The design is a nanobody (VHH) against the alpha subunit of a bacterial acetyl/propionyl-CoA carboxylase, possibly a single domain of it. All structures and binding effects here are computed and would need testing by experiment.

Target sequence: MEKEGNKMIGSVLSPMPGIITEIFVQVGDKVNTEDELMILEAMKMENPIVAPVPGTVLEIKVAVQEHVQSDQVLVVIK

Starting nanobody: EVQLVESGGGVVQPGGSLRLSCVASRITFSILWMAWYRQTPGNQRDWLATIFSSGSTFYADSVKGRFTVSRDNAKNTVYLQMNSLRPEDTALYYCRDFFGTYWGQGTLVTVSS

Here is the predicted structure of the unmutated complex.
Amino acid sequence: MEKEGNKMIGSVLSPMPGIITEIFVQVGDKVNTEDELMILEAMKMENPIVAPVPGTVLEIKVAVQEHVQSDQVLVVIK
Amino acid sequence: EVQLVESGGGVVQPGGSLRLSCVASRITFSILWMAWYRQTPGNQRDWLATIFSSGSTFYADSVKGRFTVSRDNAKNTVYLQMNSLRPEDTALYYCRDFFGTYWGQGTLVTVSS
């Protein structure tokens, strides 16, 4: 059995396959819980991806119009 | 440290049902979506279903109509109700809360005689 995934700083992962249609934040932005970070379009529905914790955006690992897989890292929050 | 613990697996005949549970060990209001995956030997983990805190649910085509995901926020628990099980549903089942969480050990579901 192997352990996978990011920890320590806090990676926000995609909950399902889809396309990133909008990104509302940039590196360095301070966010609070439930602040909208980006929109994931999946199964013809737009789903807000929100901050699960307060913090500062350290890295945005996706781009607008990028196809993402489930469990793919989208953004890192410190 | 955050851990998710899957349970409820077992051996069941084809056509049977099982309900899996996924309990989050951390106390957090920030858990906004959770998902179930499964894995067979030699293959990548397959996404099965996602539930958002709003109650919205999404399913992979392979399980739509047979599996139902639900959540109990008071218990920090997500469930996967699996009906009409088939031998190809035999797998190790995992859940994820999508904020930096390690994969757990999973819970084994065997659909066979």

Numbering is sequential along each chain, with no antibody scheme applied. The nanobody starts with W33, W47, T50, F52 and F58 gathered around the target's P15–P17 loop and its M43–N47 stretch. CDR3 runs along the target's S11–P15 segment, and its R96 forms a salt bridge with target D71.

## Variant 1: F58E and F98W

Carrying F58E and F98W, the nanobody is predicted to bind worse than the starting design, which stays in place. In CDR2, F58 lies against target M16, M43 and M45. In CDR3, F98 touches target L13, S14 and P15 and makes a backbone hydrogen bond with L13. The variant has no reliable pose, so the cause could be a charge among methionines, a larger ring at 98, or both.

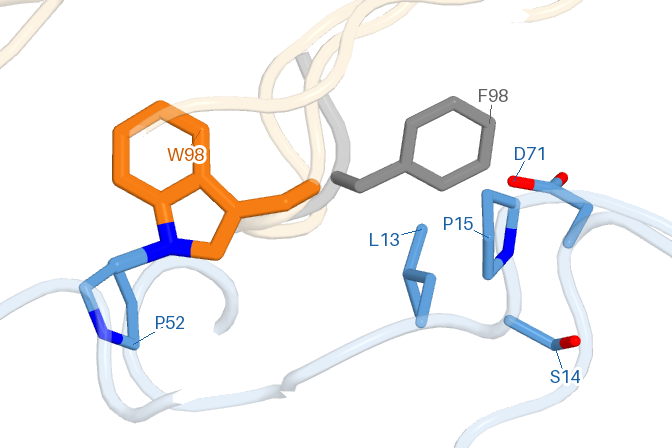
F98W near target L13, S14 and P15, with the old side chain gray, the new one orange and target residues blue. The close-ups each come from a single predicted structure, whose polar contacts are dashed; the text counts only contacts that most of the models share.

## Variant 2: L32K and F52S

L32K with F52S is predicted to be detrimental, and the pair is dropped. L32 in CDR1 rests on target E34 and V50, and F52 in CDR2 on target P15 and N47. Lysine could in principle pair with E34, but both mutations give up hydrophobic surface, and the complex cannot be modelled with confidence.

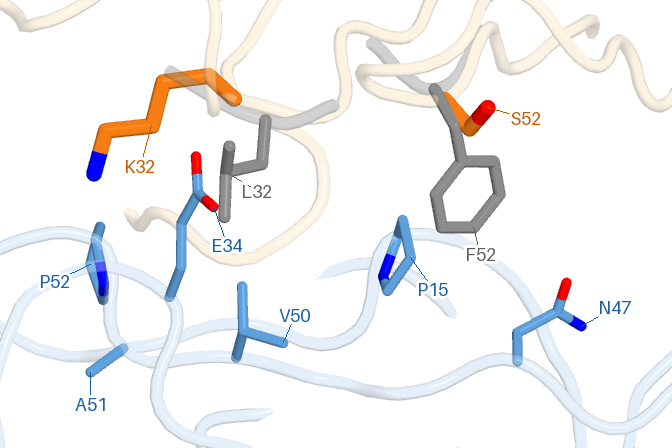
L32K and F52S laid onto the earlier pose, near target P15, E34, N47 and V50.

## Variant 3: F29S and S56N

With F29S and S56N, predicted binding increases, making this the best design so far. Position 29 in CDR1 has no lasting target contact before or after. In CDR2, N56 reaches target M45, which the shorter serine did not, and nearby F58 adds target A42. The binder's W47 loses target M43, and F99 loses target G10. The added reach at 56 is a plausible cause, though the two mutations are not separated.

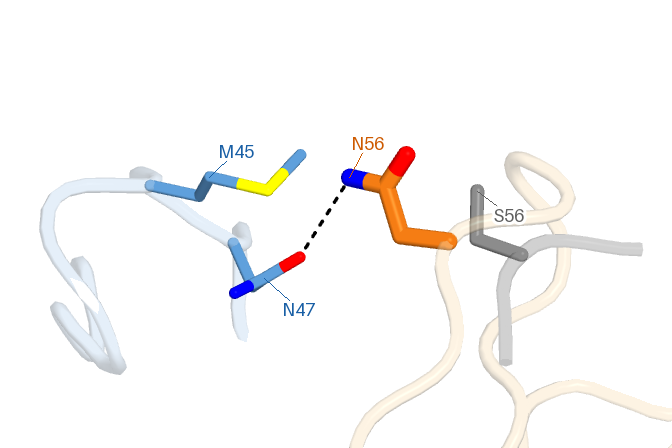
S56N beside target M45 and N47.

## Variant 4: F58Y and Y102L

The computed effect of F58Y and Y102L is about neutral, so neither is kept. Y58 retains target M16, A42, M43 and N47, gaining a hydrogen bond to N47 while losing M45. In CDR3, Y102 only grazes target E4, whereas L102 lies against target M1. Keeping an aromatic ring at 58 seems to preserve most of its role.

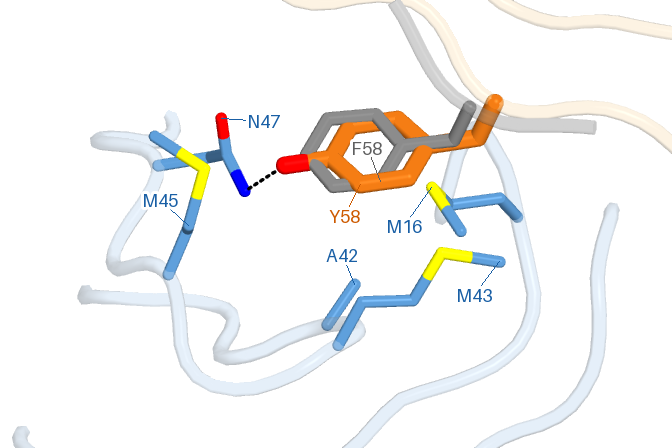
F58Y among target M16, A42, M43, M45 and N47.

## Variant 5: N56T and Y59D

The N56T and Y59D variant is predicted to underperform the best design so far and is set aside. Both sites are in CDR2, where N56 leans on target M45 and Y59 only brushes target M43. Threonine has less reach and aspartate adds a charge, but without a dependable pose neither can be singled out.

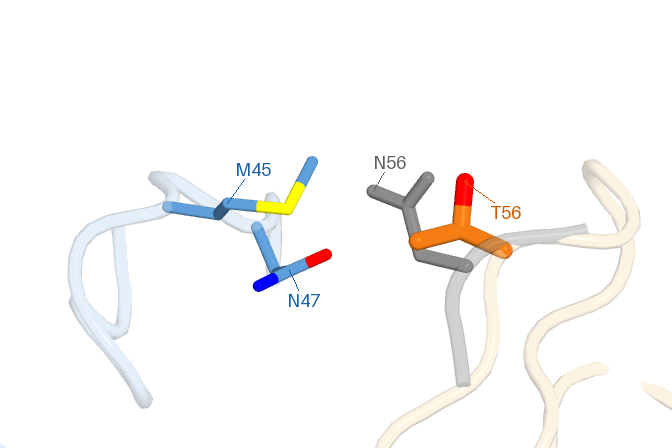
N56T near target M45 and N47.

## Variant 6: F58V and R96Y

Carrying F58V and R96Y, the nanobody is expected to bind far worse, and both are discarded. Valine is probably too small to span target M16, A42, M43, M45 and N47 as F58 does. Tyrosine cannot replace the salt bridge from R96 to target D71. No convincing pose emerges to show which loss matters more.

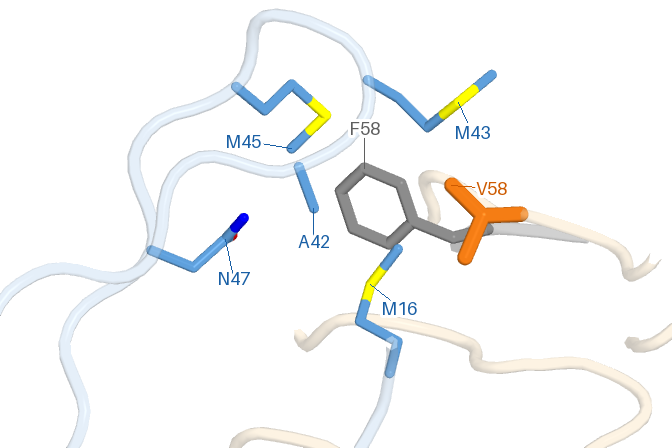
F58V near target M16, A42, M43, M45 and N47.

## Variant 7: F52Y and Y102H

F52Y with Y102H is predicted to be strongly detrimental and is not kept. F52 sits against target P15, M16 and N47, while Y102 hardly meets target E4. An added hydroxyl may fit poorly in the largely nonpolar site at 52, but the pose is uncertain and the histidine may contribute.

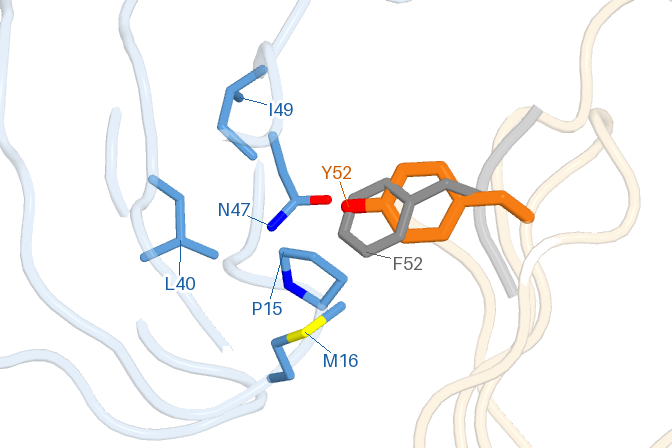
F52Y near target P15, M16, L40, N47 and I49.

## Variant 8: L32F and T101I

For L32F and T101I, the computed change in binding is an increase, and both are carried forward. In CDR1, position 32 moves from target E34, V50 and P52 to P48 and V50. In CDR3, T101 only skims target N6, while I101 settles against target M8 and I9, suitable partners for a nonpolar side chain.

The pose also shifts. The binder's S30 gains a hydrogen bond to target E34, F98 reaches target V50, and R96 comes near the like charge of target K7. Its Y37, T50 and F99 lose packing on target S70, P15 and V53, respectively. The gain may belong to this rearrangement as a whole.

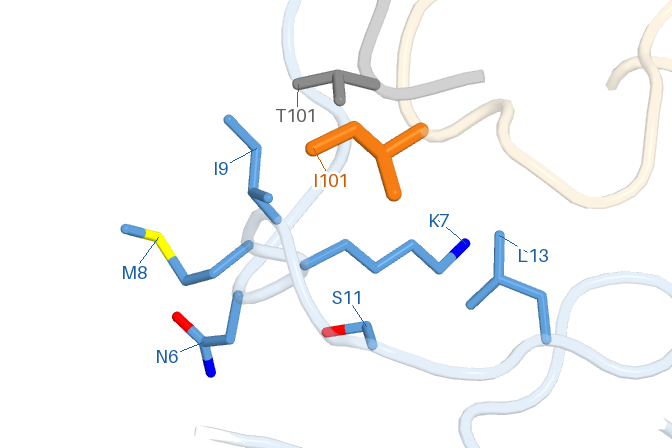
T101I near target N6, K7, M8, I9, S11 and L13.

## Variant 9: F98T and G100V

The modelled effect of F98T and G100V is favorable, and this becomes the best design so far. In CDR3, T98 keeps only a light touch on target V50 and P52, where F98 packed. G100 grazed target L13, and V100 has no stable contact.

Elsewhere, the binder's Y37 switches its hydrogen bond from target S70 to the P15 backbone, and F99 gains target T33. Its T50 loses a hydrogen bond to that backbone, and W47 leaves target S70. Contacts at the mutated sites do not explain the gain, which may come from loop shape.

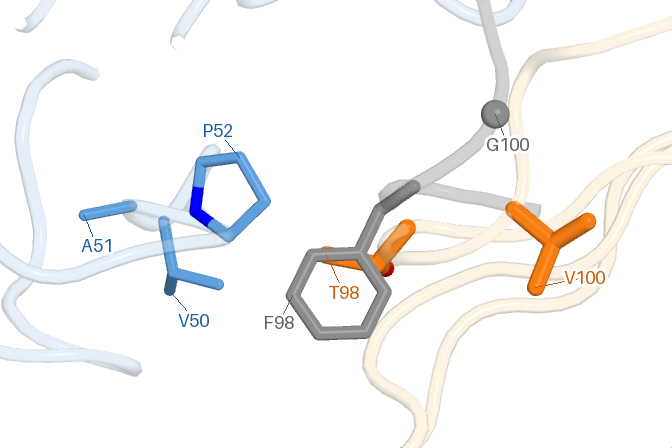
F98T and G100V with target V50, A51 and P52.

## Variant 10: R96S

R96S is predicted to fall short of the best design so far, so arginine stays. The salt bridge to target D71 disappears, and serine scarcely reaches target K7. The binder's V100 and I101 gain backbone hydrogen bonds to K7 and W47 regains target S70, while I101 loses target L13. As a lone mutation, this is the clearest sign that the charge pair is worth keeping.

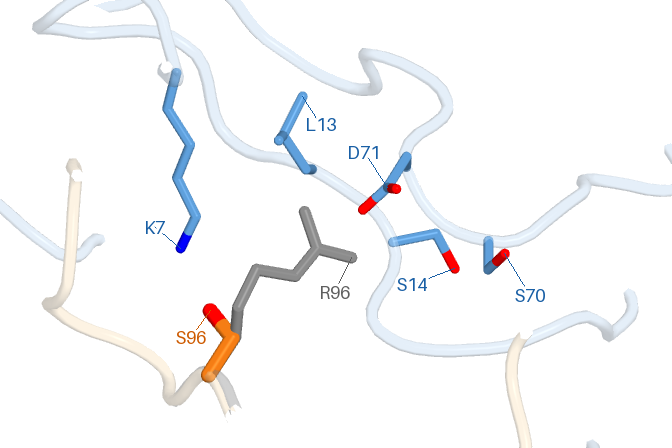
R96S near target K7, L13, S70 and D71.

## Variant 11: I31G

Carrying I31G, the nanobody is predicted to bind better, and the mutation is adopted. I31 in CDR1 has no persistent target contact. G31 lightly touches target P48 and V50, while the neighboring F32 loses V50. These contacts hardly account for the gain, but glycine may let the loop take a more suitable backbone shape.

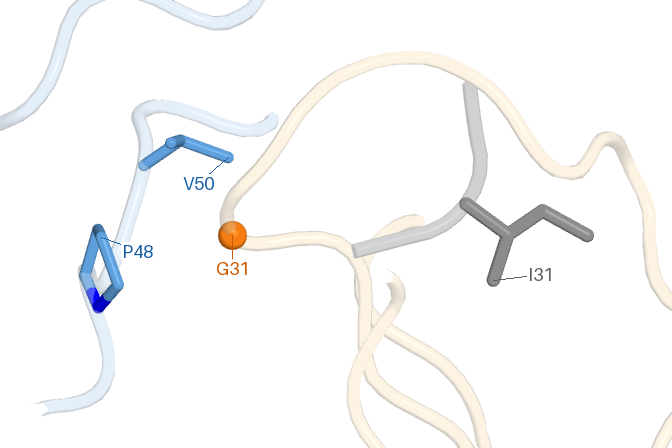
I31G near target P48 and V50, with the old binder laid onto the new pose.

## Variant 12: S54E and Y102P

S54E with Y102P is computed to be very damaging and is dropped. S54 in CDR2 and Y102 in CDR3 make only glancing contact with target N47 and G5, respectively, and neither replacement holds a contact. The binder's W47 gains target S70, and R96 gains target L13. The contacts leave the loss unexplained, though proline could distort the base of CDR3.

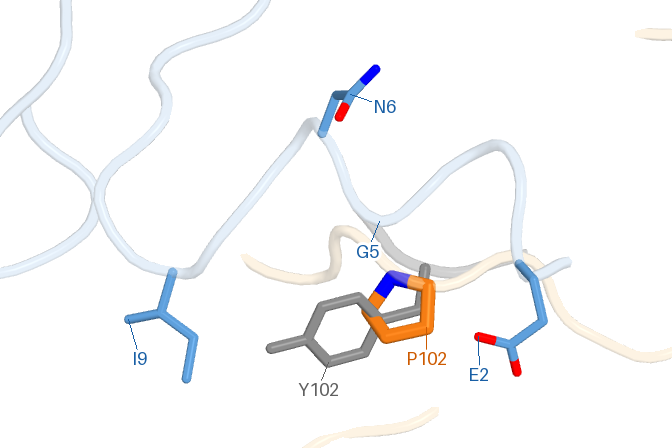
Y102P near target E2, G5, N6 and I9.

## Variant 13: S29H and R96Y

With S29H and R96Y, predicted binding falls sharply, and neither is kept. S29 by now rests on target E34, and histidine adds a hydrogen bond to it and contact with target V50. Y96 lies on target L13 but gives up the D71 salt bridge. Binder contacts around target P15 also reshuffle, and F58 loses target N47. The lost charge pair is a likely contributor, in line with R96S.

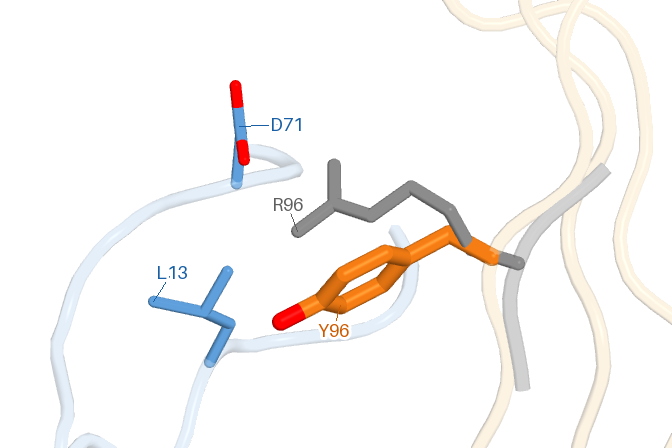
R96Y with target L13 and D71.

## Variant 14: F52N and F58Y

The predicted effect of F52N and F58Y is strongly unfavorable, so both phenylalanines stay. F52 covers target M16 and N47, and F58 spans those along with A42, M43 and M45. The variant yields no trustworthy pose. Since F58Y appeared in a neutral pair earlier, suspicion falls mainly on losing the ring at 52.

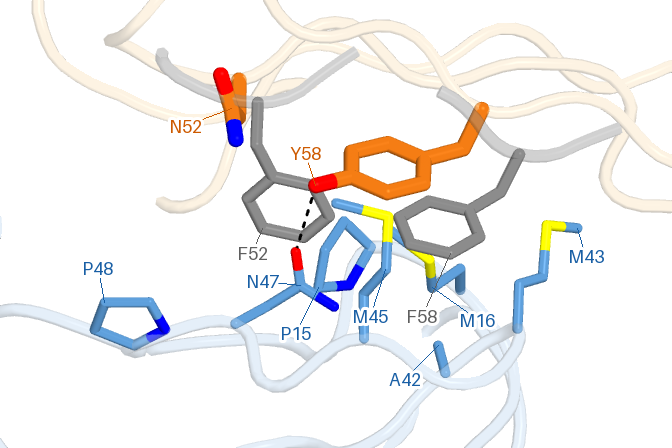
F52N and F58Y near target P15, M16, M43, M45 and N47.

## Variant 15: S30R and N56A

The S30R and N56A variant is predicted to trail the best design so far by a wide margin and is discarded. In CDR1, S30 grazes target E36, and R30 grazes target E34 without forming a salt bridge. N56 at this stage both packs on target M45 and hydrogen-bonds to target N47, and alanine barely reaches either. That loss may well matter, although the arginine's share is unknown.

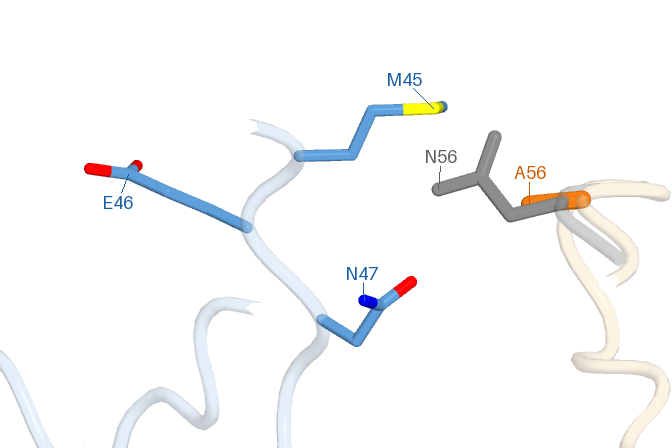
N56A beside target M45, E46 and N47.

## Variant 16: S29F and G31I

Carrying S29F and G31I, the nanobody is expected to bind worse, and these CDR1 reversions are dropped. Position 29 loses target E34, and position 31 its faint contact with target P48 and V50. The binder's F32 picks up E34 and V50, apparently without compensating. The result agrees with the earlier gain from glycine at 31.

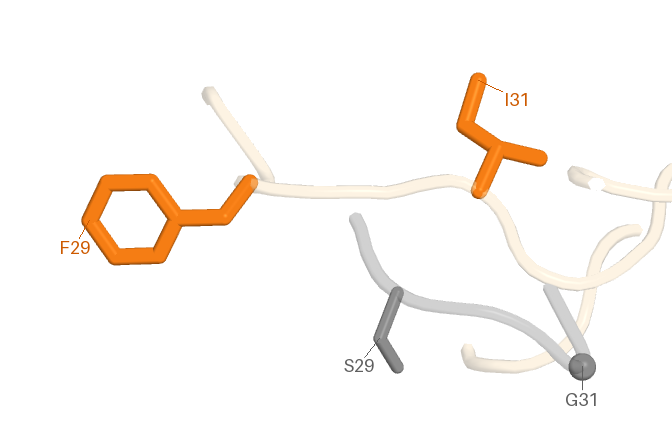
S29F and G31I, with the old binder laid onto the new pose and no target residue close enough to draw.

## Variant 17: S29F and N56A

For predicted binding, S29F with N56A is detrimental, and the pair is not kept. F29 loses target E34, while A56 loses the hydrogen bond to target N47 and most of the contact with M45. The binder's F32 gains target E34 and V50, and W47 gains target S70, but these do not seem to cover the losses.

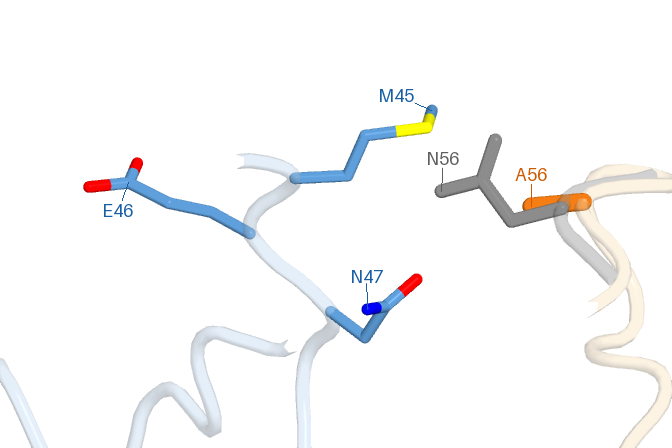
N56A near target M45, E46 and N47.

## Variant 18: T50M and Y102N

For T50M and Y102N, the computed change in binding is a large decrease, so both are dropped. T50 in CDR2 sits against target P15 and M16, while Y102 only brushes target G5. A longer methionine may crowd the target loop, but no credible pose is available to check this or to clear the asparagine.

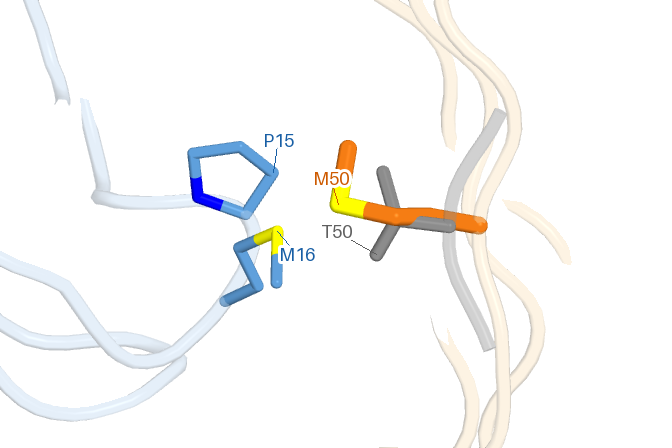
T50M against target P15 and M16.

## Variant 19: S29F and N56S

The modelled effect of S29F and N56S is severely detrimental, and the best design so far stands. F29 again loses target E34, and S56 only skims target M45 and N47. New packing by the binder's W47, F52 and T98, on target S70, P15 and P52 respectively, does not rescue it. Serine's hydroxyl appears unable to stand in for the longer amide, though the contacts do not show why it fares worse than alanine.

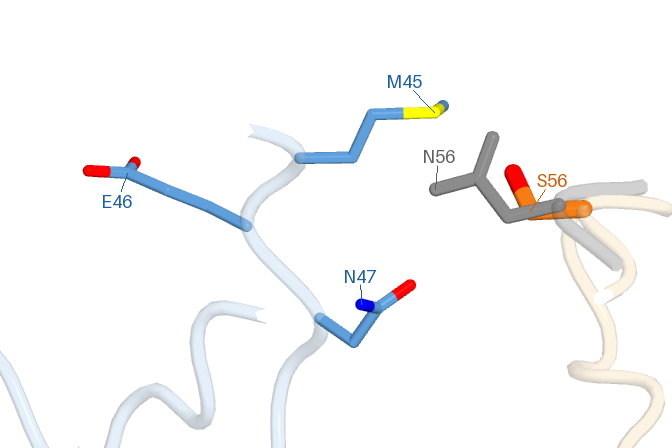
N56S beside target M45, E46 and N47.

## The final design

The overall best is variant 11, carrying F29S, I31G, L32F, S56N, F98T, G100V and T101I. It is predicted to bind far better than the start, with a confidently modelled interface.

Final sequence: EVQLVESGGGVVQPGGSLRLSCVASRITSSGFWMAWYRQTPGNQRDWLATIFSSGNTFYADSVKGRFTVSRDNAKNTVYLQMNSLRPEDTALYYCRDTFVIYWGQGTLVTVSS

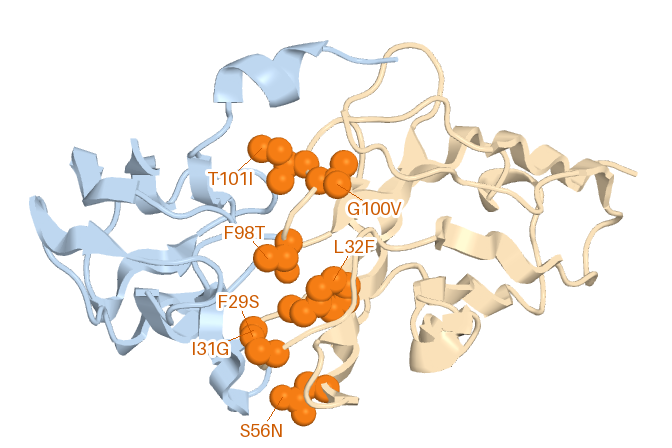
The final complex, with the target pale blue, the binder pale orange and side chains that differ from the start as orange spheres.

## What this target wants

The predictions favor nonpolar cover over the target's P15–P17 loop and neighboring methionines. The binder's W33, W47, T50, F52 and F58 supply it, while Y37 hydrogen-bonds to the target's P15 backbone. They favor phenylalanine at 52, an aromatic ring at 58 and a compact residue at 50, although those positions were only changed in pairs.

Around that core, the predictions favor arginine at binder position 96 for target D71, and asparagine at 56 for target M45 and N47. In CDR1 they favor glycine at 31 and probably serine at 29, with T28 and S29 meeting target E34. In CDR3, F99 and I101 offer hydrophobic surface to target P52 and L13.

The changes to avoid, by these predictions, are removing the charge at 96, shortening 56, replacing the ring at 52 or 58, and restoring isoleucine at 31. Proline at 102 is also suspect. Extra contacts at the edges did not make up for losing the salt bridge or the asparagine's hydrogen bond in any modelled variant.